# Designing a Nanobody Against a Flavobacterium Excisionase-Family Protein

The target is an excisionase family DNA binding protein from *Flavobacterium*; the sequence shown may be one domain of it. The binder is a nanobody, a single antibody domain that usually grips its target with three loops, CDR1 to CDR3.

Target sequence: MNKEIIPTKYLSRLNASQYLGVSIKTIDRLIRDHRIKAFKLGKRVLIHLDSLTEENINSVKPRF

Starting nanobody sequence: QVQLVESGGGLVQAGGSLRLSCAASGSSSIFGVMGWYRQAPGKQREVVATSYRGGSTNYADSVKGRFTISRDNDKNTVDLQMNNLKPEDTADYYCRAERISSRGQLVAYWGQGTQVTVSS

Modelled complex:
């Protein structure tokens, strides 16, 4: 009883920034460059959790 | 697979301190959230402290100012420094970590728990 799948499908910009350990500007750049998928719900920007793959994230990490 | 191993629990007198540690093994995965929960006998499990990879932290009101969460992202460990312990802090303490899987699902893992008993 050590593993569960959480039914969250979307993250806010802030939550994605905190979760990935990158700046909000980096999140916005990933969205702008179509490296991750996002949409607007009213004034909120929601990021598709399933677009946050290791390939997409690693290719944009600024330190390397 | 991923296993979370807690350590540092024990018996301590009120006013004392303990440091809990939790290490994730079996994977080099990056965990976006790591944290501590506790469950006292006859009560529901409650969040104690949460640490995000980006540095944000949250604490239950009952532990603010007394407990400090910290994490080491390189070692995938999370610690809870517990100061000024009170009998009501007596509980089983559980480590929890979240990651995004390769399929893009948010997955949580739980440790087996470590007992903290605070005597008066």
């Amino acid at each position: 009883m050590n593993k569960e799948i959480i039914p969250t499908k979307y993250l806010s910009r802030l939550n994605a920034s905190q979760y990935l350990g990158v700046s909000i500007k980096t999140i916005d750049r990933l969205i702008r460059d179509h490296r991750i998928k996002a949409f607007k719900l009213g004034k909120r920007v929601l990021i598709h959790l399933d677009s946050l793959t290791e390939e997409n994230i690693n290719s944009v990490k600024p330190r390397f | 697979q991923v296993q979370l191993v807690e350590s540092g629990g024990g018996l301590v007198q009120a006013g004392g301190s303990l440091r809990l540690s939790c290490a994730a093994s079996g994977s080099s995965s990056i965990f976006g959230v790591m944290g501590w929960y506790r469950q006292a006998p006859g009560k529901q499990r409650e969040v104690v402290a949460t640490s995000y990879r980006g540095g944000s932290t949250n604490y239950a009101d009952s532990v603010k100012g007394r407990f400090t969460i910290s994490r080491d992202n390189d070692k995938n460990t999370v610690d809870l420094q517990m100061n000024n312990l009170k009998p009501e802090d007596t509980a089983d303490y559980y480590c929890r970590a979240e990651r995004i899987s390769s399929r893009g699902q948010l997955v949580a893992y739980w440790g087996q728990g470590t007992q903290v008993t605070v005597s008066s």

Structures and binding effects alike were computed, not measured: a model's score for each interface stood in for experiment. Residues are numbered sequentially along each chain.

## The site

The nanobody sat against a strand at the target's Lys3, Glu4 and Ile5, and against two helical stretches, one around Gln18 to Leu20 and the other including Leu49. In the starting design, CDR3 did much of the work. Ile100 rested against the target's Tyr19, Leu49 and Leu52, while Leu106 covered Ile6 and Tyr19. The backbones of Leu106 and Ala108 hydrogen-bonded with those of Ile6 and Glu4, and Val107 and Tyr109 lay against Lys3. CDR2 met the Gln18 region, largely through its backbone.

## G54R and A108R

The first mutant carried G54R in CDR2 and A108R in CDR3. It came out far ahead of the starting design in the prediction and became the working design. Gly54 had offered only a backbone hydrogen bond to Gln18. Arg54 instead lay along the target's Gly21, Val22 and Ser23, its side chain hydrogen-bonding to Val22's backbone. Arg108 kept Ala108's backbone pairing with Glu4 and added a salt bridge to it, a natural match of opposite charges. The two substitutions came together, so their shares are unknown.

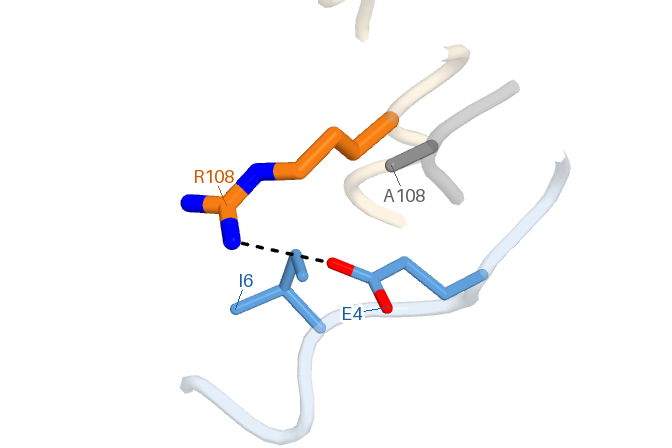
A108R, with the old side chain in gray, the new one in orange and the target's Glu4 and Ile6 in blue. Dashes in these pictures mark polar contacts in a single prediction; a bond that most other predictions lack is treated as absent in the text.

## Y52F and R53T

This mutant changed two CDR2 neighbors, Y52F and R53T. The calculation neither favored nor disfavored it, so the working design stayed as it was. Phe52 kept Tyr52's contact with the target's Gln18. Thr53 still touched Gly21 but gave up the hydrogen bond from Arg53's side chain to Leu20's backbone. Tyr52's hydroxyl had no recorded hydrogen bond to the target, which may be why losing it cost little.

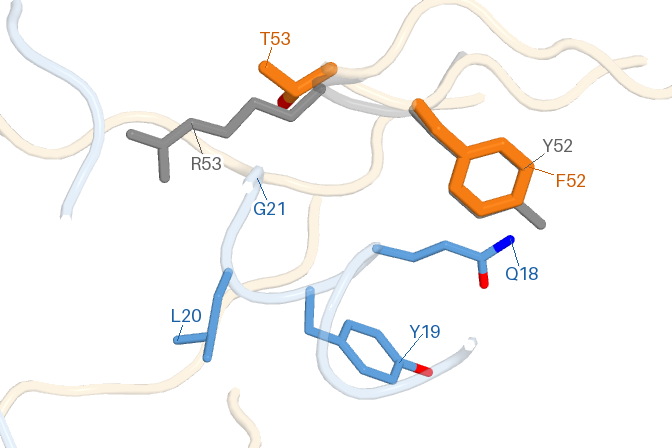
Y52F and R53T, shown with the target's Gln18, Tyr19, Leu20 and Gly21.

## I100L and L106Y

Here two greasy CDR3 residues changed, I100L and L106Y. The mutant ranked far lower than the working design and was dropped. Ile100 had nestled among the target's Tyr19, Leu20, Leu49 and Leu52, and Leu106 had covered Ile6 and Tyr19. The model could not settle on a reliable placement for the mutant, so its contacts are unknown. Tyrosine's extra bulk at 106 may have been hard to fit, but the pair does not show which substitution did the harm.

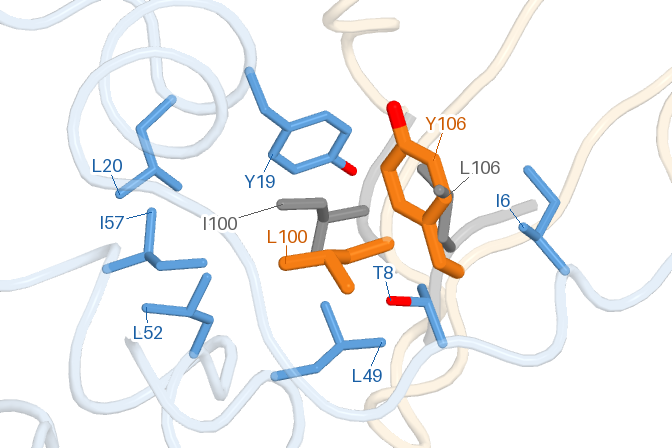
I100L and L106Y, shown with the target's Ile6, Thr8, Tyr19, Leu20, Leu49, Leu52 and Ile57.

## G104N and V107Y

Two more CDR3 positions were altered together, G104N and V107Y. Predicted binding was far weaker, and the working design did not change. Gly104 had lain close to the target's Leu49, Asp50, Leu52 and Thr53 with only slight contact, while Val107 had rested on Lys3. Both new side chains are larger, so crowding is a plausible cause. With no trustworthy pose for the mutant, that remains an inference about the pair.

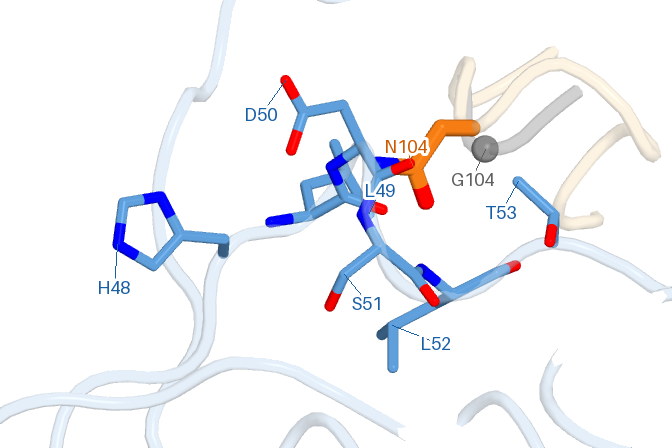
G104N laid onto the earlier design's pose, with the target's His48, Leu49, Asp50, Ser51, Leu52 and Thr53.

## R103K

This mutant made one CDR3 substitution, R103K. It ranked level with the working design, which was kept. Both arginine and lysine made only glancing contact with the target's Asp50 and Thr53. Since both carry a positive charge, the swap probably left the surroundings of Asp50 much as they were.

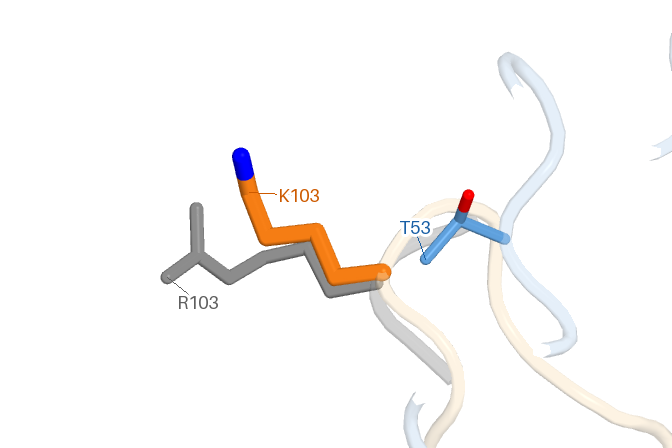
R103K, shown with the target's Thr53.

## Y52W

In CDR2, Y52W was tried alone. It came out about even in the prediction, so it was not carried forward. Trp52 held on to the target's Gln18 and also reached Tyr19, as a larger aromatic ring might. Nearby, though, Arg53 lost its contact with Gly21, and Arg54 exchanged Gly21 and Val22 for Gln18. The gains and losses may have roughly cancelled.

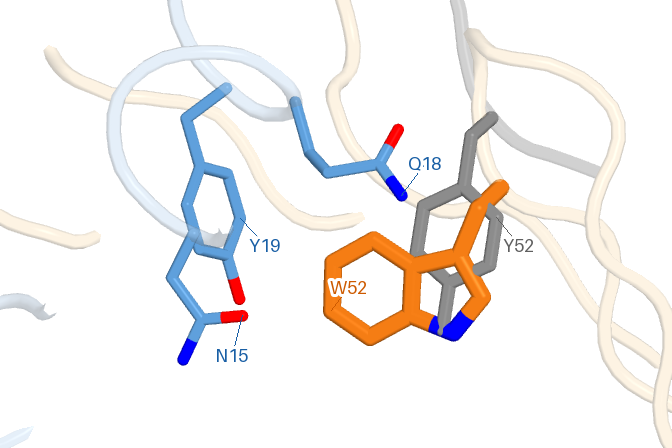
Y52W, shown with the target's Asn15, Gln18 and Tyr19.

## Q105L

The single substitution Q105L replaced a polar CDR3 side chain with a greasy one of similar size. It was computed to be strongly unfavorable, and the working design stood. Gln105 had rested on the target's Ile5, and Leu105 still did. Leucine beside isoleucine would ordinarily seem a comfortable pairing, and the recorded contacts do not explain the large drop.

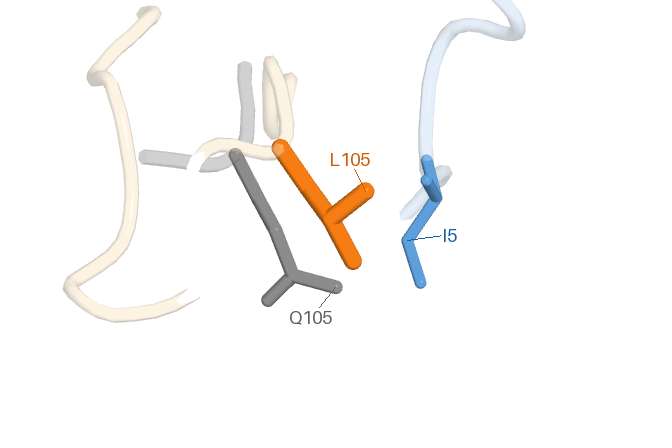
Q105L, shown with the target's Ile5.

## I100R

Position 100 changed by itself this time, through I100R. The calculation strongly disfavored it, leaving the working design in place. Ile100 had been surrounded by the target's Tyr19, Leu20, Leu49 and Leu52. Arginine would bring a long, charged side chain into that mostly greasy setting, a likely reason for the fall. No dependable pose emerged to show where it went.

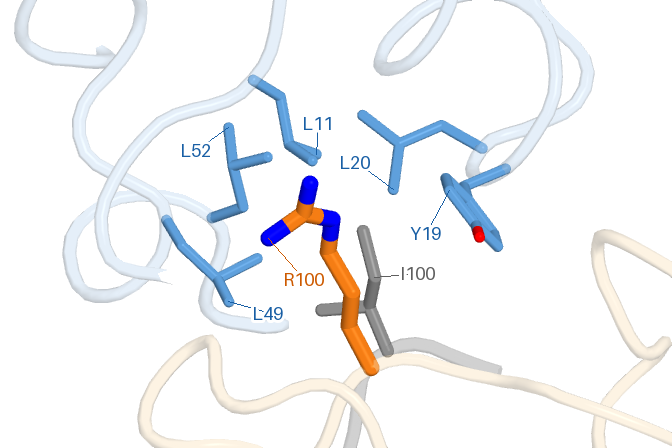
I100R laid onto the earlier design's pose, with the target's Leu11, Tyr19, Leu20, Leu49 and Leu52.

## S102E and R108K

This mutant joined S102E to R108K, both in CDR3. It fell far behind in the prediction and was set aside. Ser102 had paired with the target's Glu54 backbone to backbone, while Arg108 had bridged to Glu4. Glu102 would bring a negative charge near Glu54, which may have been unwelcome. Lysine keeps arginine's positive charge, so loss of charge cannot explain any harm at 108. The mutant's contacts were not reliably modelled, and the two effects cannot be separated.

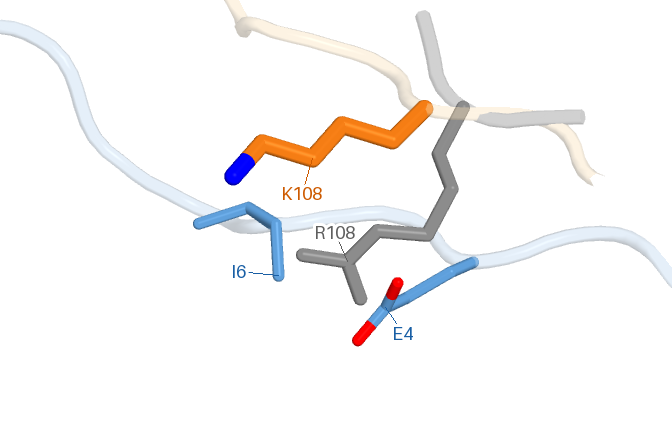
R108K, shown with the target's Glu4 and Ile6.

## R53L

In CDR2, R53L was made alone. It came out ahead in the prediction, by a plain margin, and became the working design. Leu53 gave up the hydrogen bond from Arg53's side chain to Leu20's backbone. It kept the contact with the target's Gly21 and gained one with Phe64, where the nanobody's Ile30 and Asn73 also made new contact. A greasy side chain suits Phe64, which probably outweighed the lost hydrogen bond.

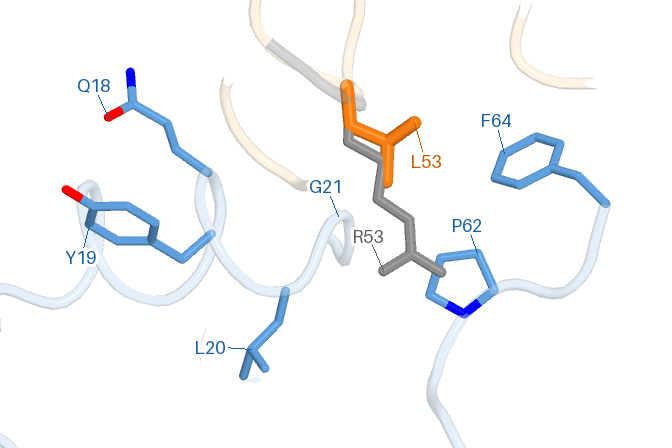
R53L, shown with the target's Gln18, Tyr19, Leu20, Gly21, Pro62 and Phe64.

## G104D and Y109V

Two CDR3 substitutions, G104D and Y109V, were combined. The mutant ranked far below the working design, which remained unchanged. Gly104 had only brushed the target's Leu49, Asp50, Leu52 and Thr53; Tyr109 had lain on Lys3. As with asparagine earlier, aspartate would put a side chain where glycine had none, so limited room is one possible reason. The model gave no firm placement, and Y109V may have contributed as well.

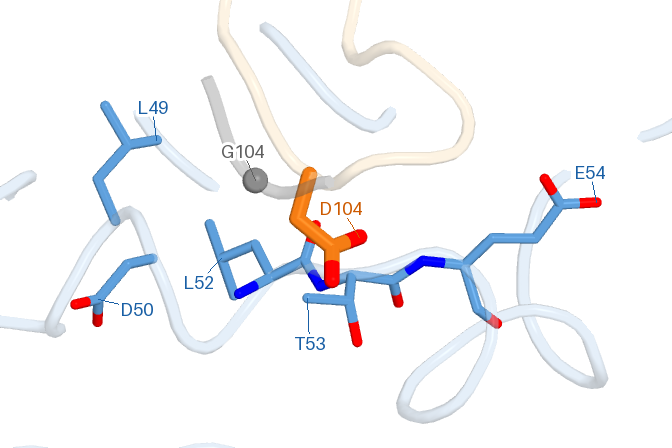
G104D laid onto the earlier design's pose, with the target's Leu49, Asp50, Leu52, Thr53 and Glu54.

## G32R and R108Y

This mutant put G32R in CDR1 and R108Y in CDR3. Its predicted binding was far weaker, so neither substitution was kept. Gly32 had sat near the target's Gln18 and Tyr19 with little contact, and Arg108 had formed the salt bridge with Glu4. Tyrosine cannot replace that positive charge, which may have hurt. Arg32's effect is just as open, since the mutant's pose was too uncertain to read.

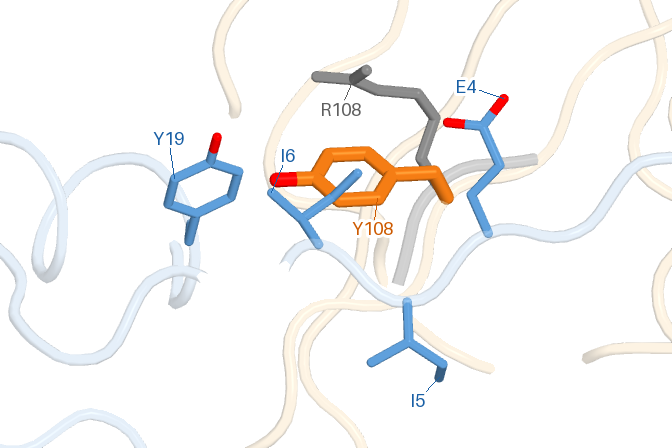
R108Y laid onto the earlier design's pose, with the target's Glu4, Ile5, Ile6 and Tyr19.

## Y52W and R103K

Two substitutions already seen singly, Y52W and R103K, were now combined in the background containing Leu53. The pair was computed to be favorable, again by a plain margin, and became the working design. Trp52 touched the target's Gln18 and Tyr19, where Tyr52 had met only Gln18. Lys103 stayed lightly placed near Asp50 and Thr53. Val33 lost its contact with Tyr19, and Trp110 lost side-chain contact with Asn2. The larger aromatic surface may have helped, but each substitution had been neutral beside Arg53, so the gain could depend on Leu53, on the pairing, or on both.

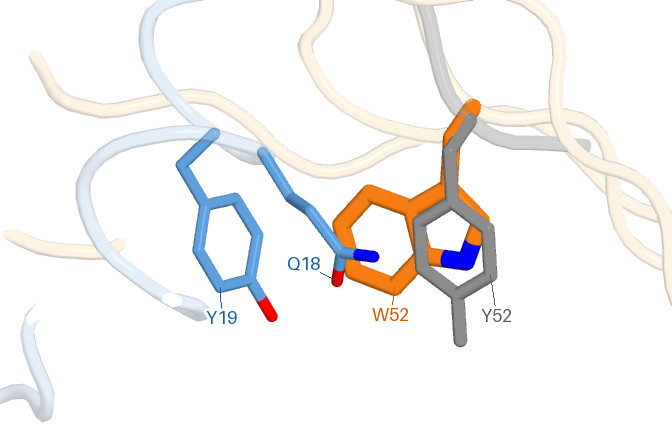
Y52W, shown with the target's Gln18 and Tyr19.

## L106E and Y109D

Both substitutions here, L106E and Y109D, introduced acids into CDR3. The calculation disfavored the mutant by a wide margin, and the working design held. Leu106 had covered the target's Ile6 and Tyr19, and Tyr109 had lain on Lys3. A charged glutamate is a poor match for Ile6, a likely part of the problem. Asp109 might have been expected to attract Lys3, but no reliable pose showed whether it did.

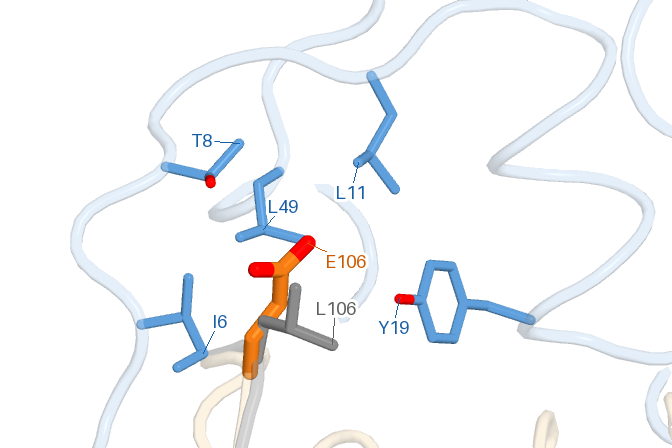
L106E laid onto the earlier design's pose, with the target's Ile6, Thr8, Leu11, Tyr19 and Leu49.

## W52Y and R108A

This mutant restored two starting residues, through W52Y and R108A. It ranked lower than the working design, though not drastically, and was not kept. Tyr52 lost Trp52's contact with the target's Tyr19. Ala108 kept the backbone pairing with Glu4 but not the salt bridge, although the nanobody's Arg96 now bridged to Glu4 instead. Less aromatic surface at 52 may account for part of the loss; the share due to 108 is unresolved.

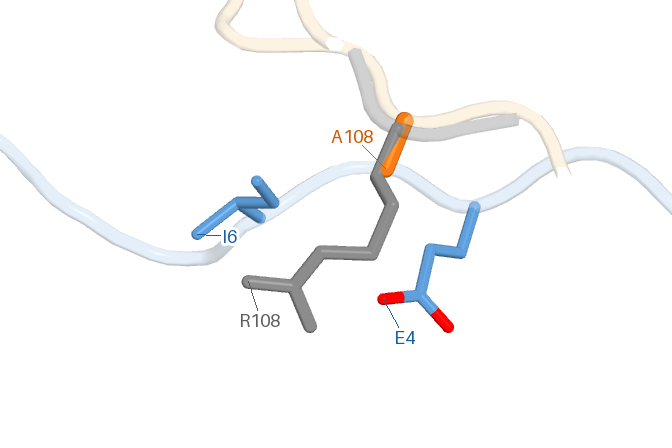
R108A, shown with the target's Glu4 and Ile6.

## I100M and V107D

In CDR3, I100M was combined with V107D. Predicted binding was far weaker, and the working design stayed put. Ile100 had filled the space among the target's Tyr19, Leu20, Leu49 and Leu52, while Val107 had rested on Lys3. Methionine is also greasy, so polarity does not explain any harm at 100. Aspartate's charge is opposite to that of Lys3, yet the pair still failed to rank well. Without a clear pose, the cause stays open.

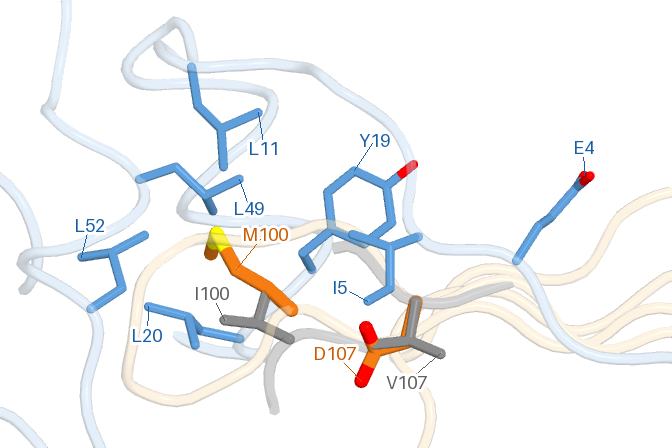
I100M and V107D laid onto the earlier design's pose, with the target's Glu4, Ile5, Leu11, Tyr19, Leu20, Leu49 and Leu52.

## L53R and R108A

This mutant returned two positions to their starting residues, through L53R and R108A. It came out behind in the prediction, by a plain margin, and was dropped. Arg53 lost Leu53's contacts with the target's Gly21 and Phe64, leaving a backbone hydrogen bond to Gln18. Ile30 also left Phe64, and Arg54 lost Gly21 and Val22. Ala108 again lacked the salt bridge to Glu4. Losing greasy contact at Phe64 fits the earlier gain from R53L, but R108A may also have contributed.

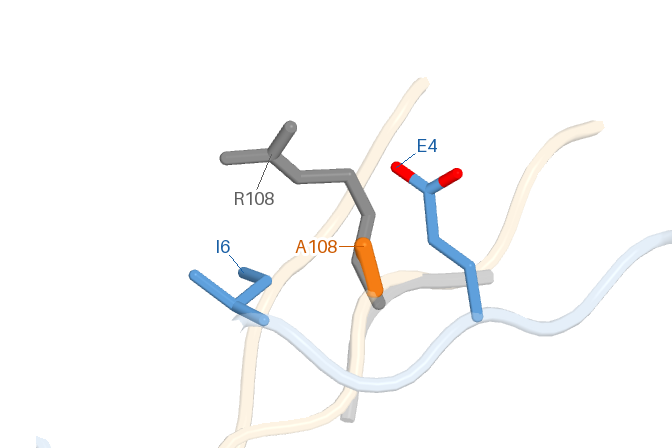
R108A, shown with the target's Glu4 and Ile6.

## Y109I

One CDR3 substitution, Y109I, was tested alone. It was computed to be highly unfavorable, so Tyr109 was retained. The tyrosine had lain against the target's Lys3. Isoleucine is greasy but not aromatic, and an aromatic ring can interact well with a positive charge, which may be what was lost. The mutant's own contacts could not be modelled with confidence.

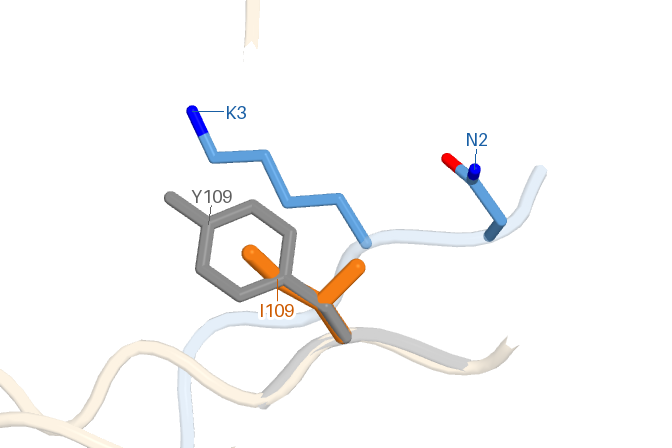
Y109I laid onto the earlier design's pose, with the target's Asn2 and Lys3.

## The final design

The best design overall was the mutant that added Y52W and R103K to G54R, A108R and R53L. It ranked far higher than the starting nanobody, and its interface was modelled with confidence.

Final nanobody sequence: QVQLVESGGGLVQAGGSLRLSCAASGSSSIFGVMGWYRQAPGKQREVVATSWLRGSTNYADSVKGRFTISRDNDKNTVDLQMNNLKPEDTADYYCRAERISSKGQLVRYWGQGTQVTVSS

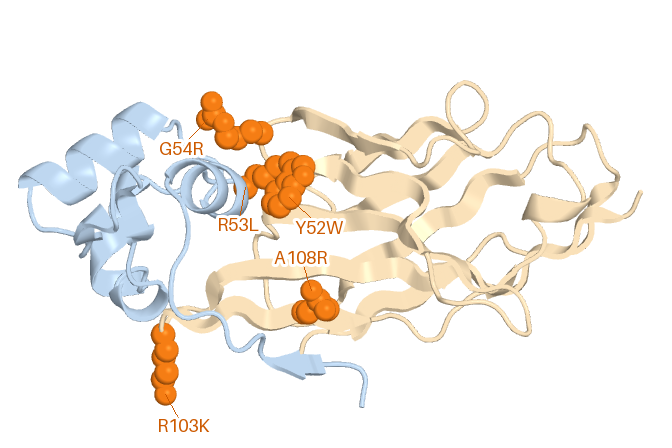
The whole final complex, with the target in pale blue, the nanobody in pale orange and the side chains that differ from the start as orange spheres.

## What this target wants from a binder

The predictions favor a CDR3 that keeps its greasy anchors. Ile100 belongs among the target's Tyr19, Leu20, Leu49 and Leu52: arginine alone fared far worse there, as did leucine and methionine in pairs. Leu106 suits Ile6 and Tyr19, and both pairs that replaced it fell far behind.

Along the target's strand, Tyr109 is best left aromatic over Lys3, and Gln105 is best left alone, though its contacts do not say why. Val107 also looks worth keeping, on evidence from pairs only. At 108, arginine can bridge to Glu4. Every mutant that replaced it ranked lower, even with lysine, but always alongside another substitution.

In CDR2, the clearest single lesson is leucine at 53, which meets Phe64. Arginine at 54 and tryptophan at 52 are favored with less certainty, because their gains came in pairs. Position 103 tolerated either arginine or lysine.

The predictions advise against charge in the greasy pocket around Ile100 and, more tentatively, against side chains at Gly104 and Gly32 or an acid at Ser102 near Glu54. Whether any of these designs truly binds remains unknown.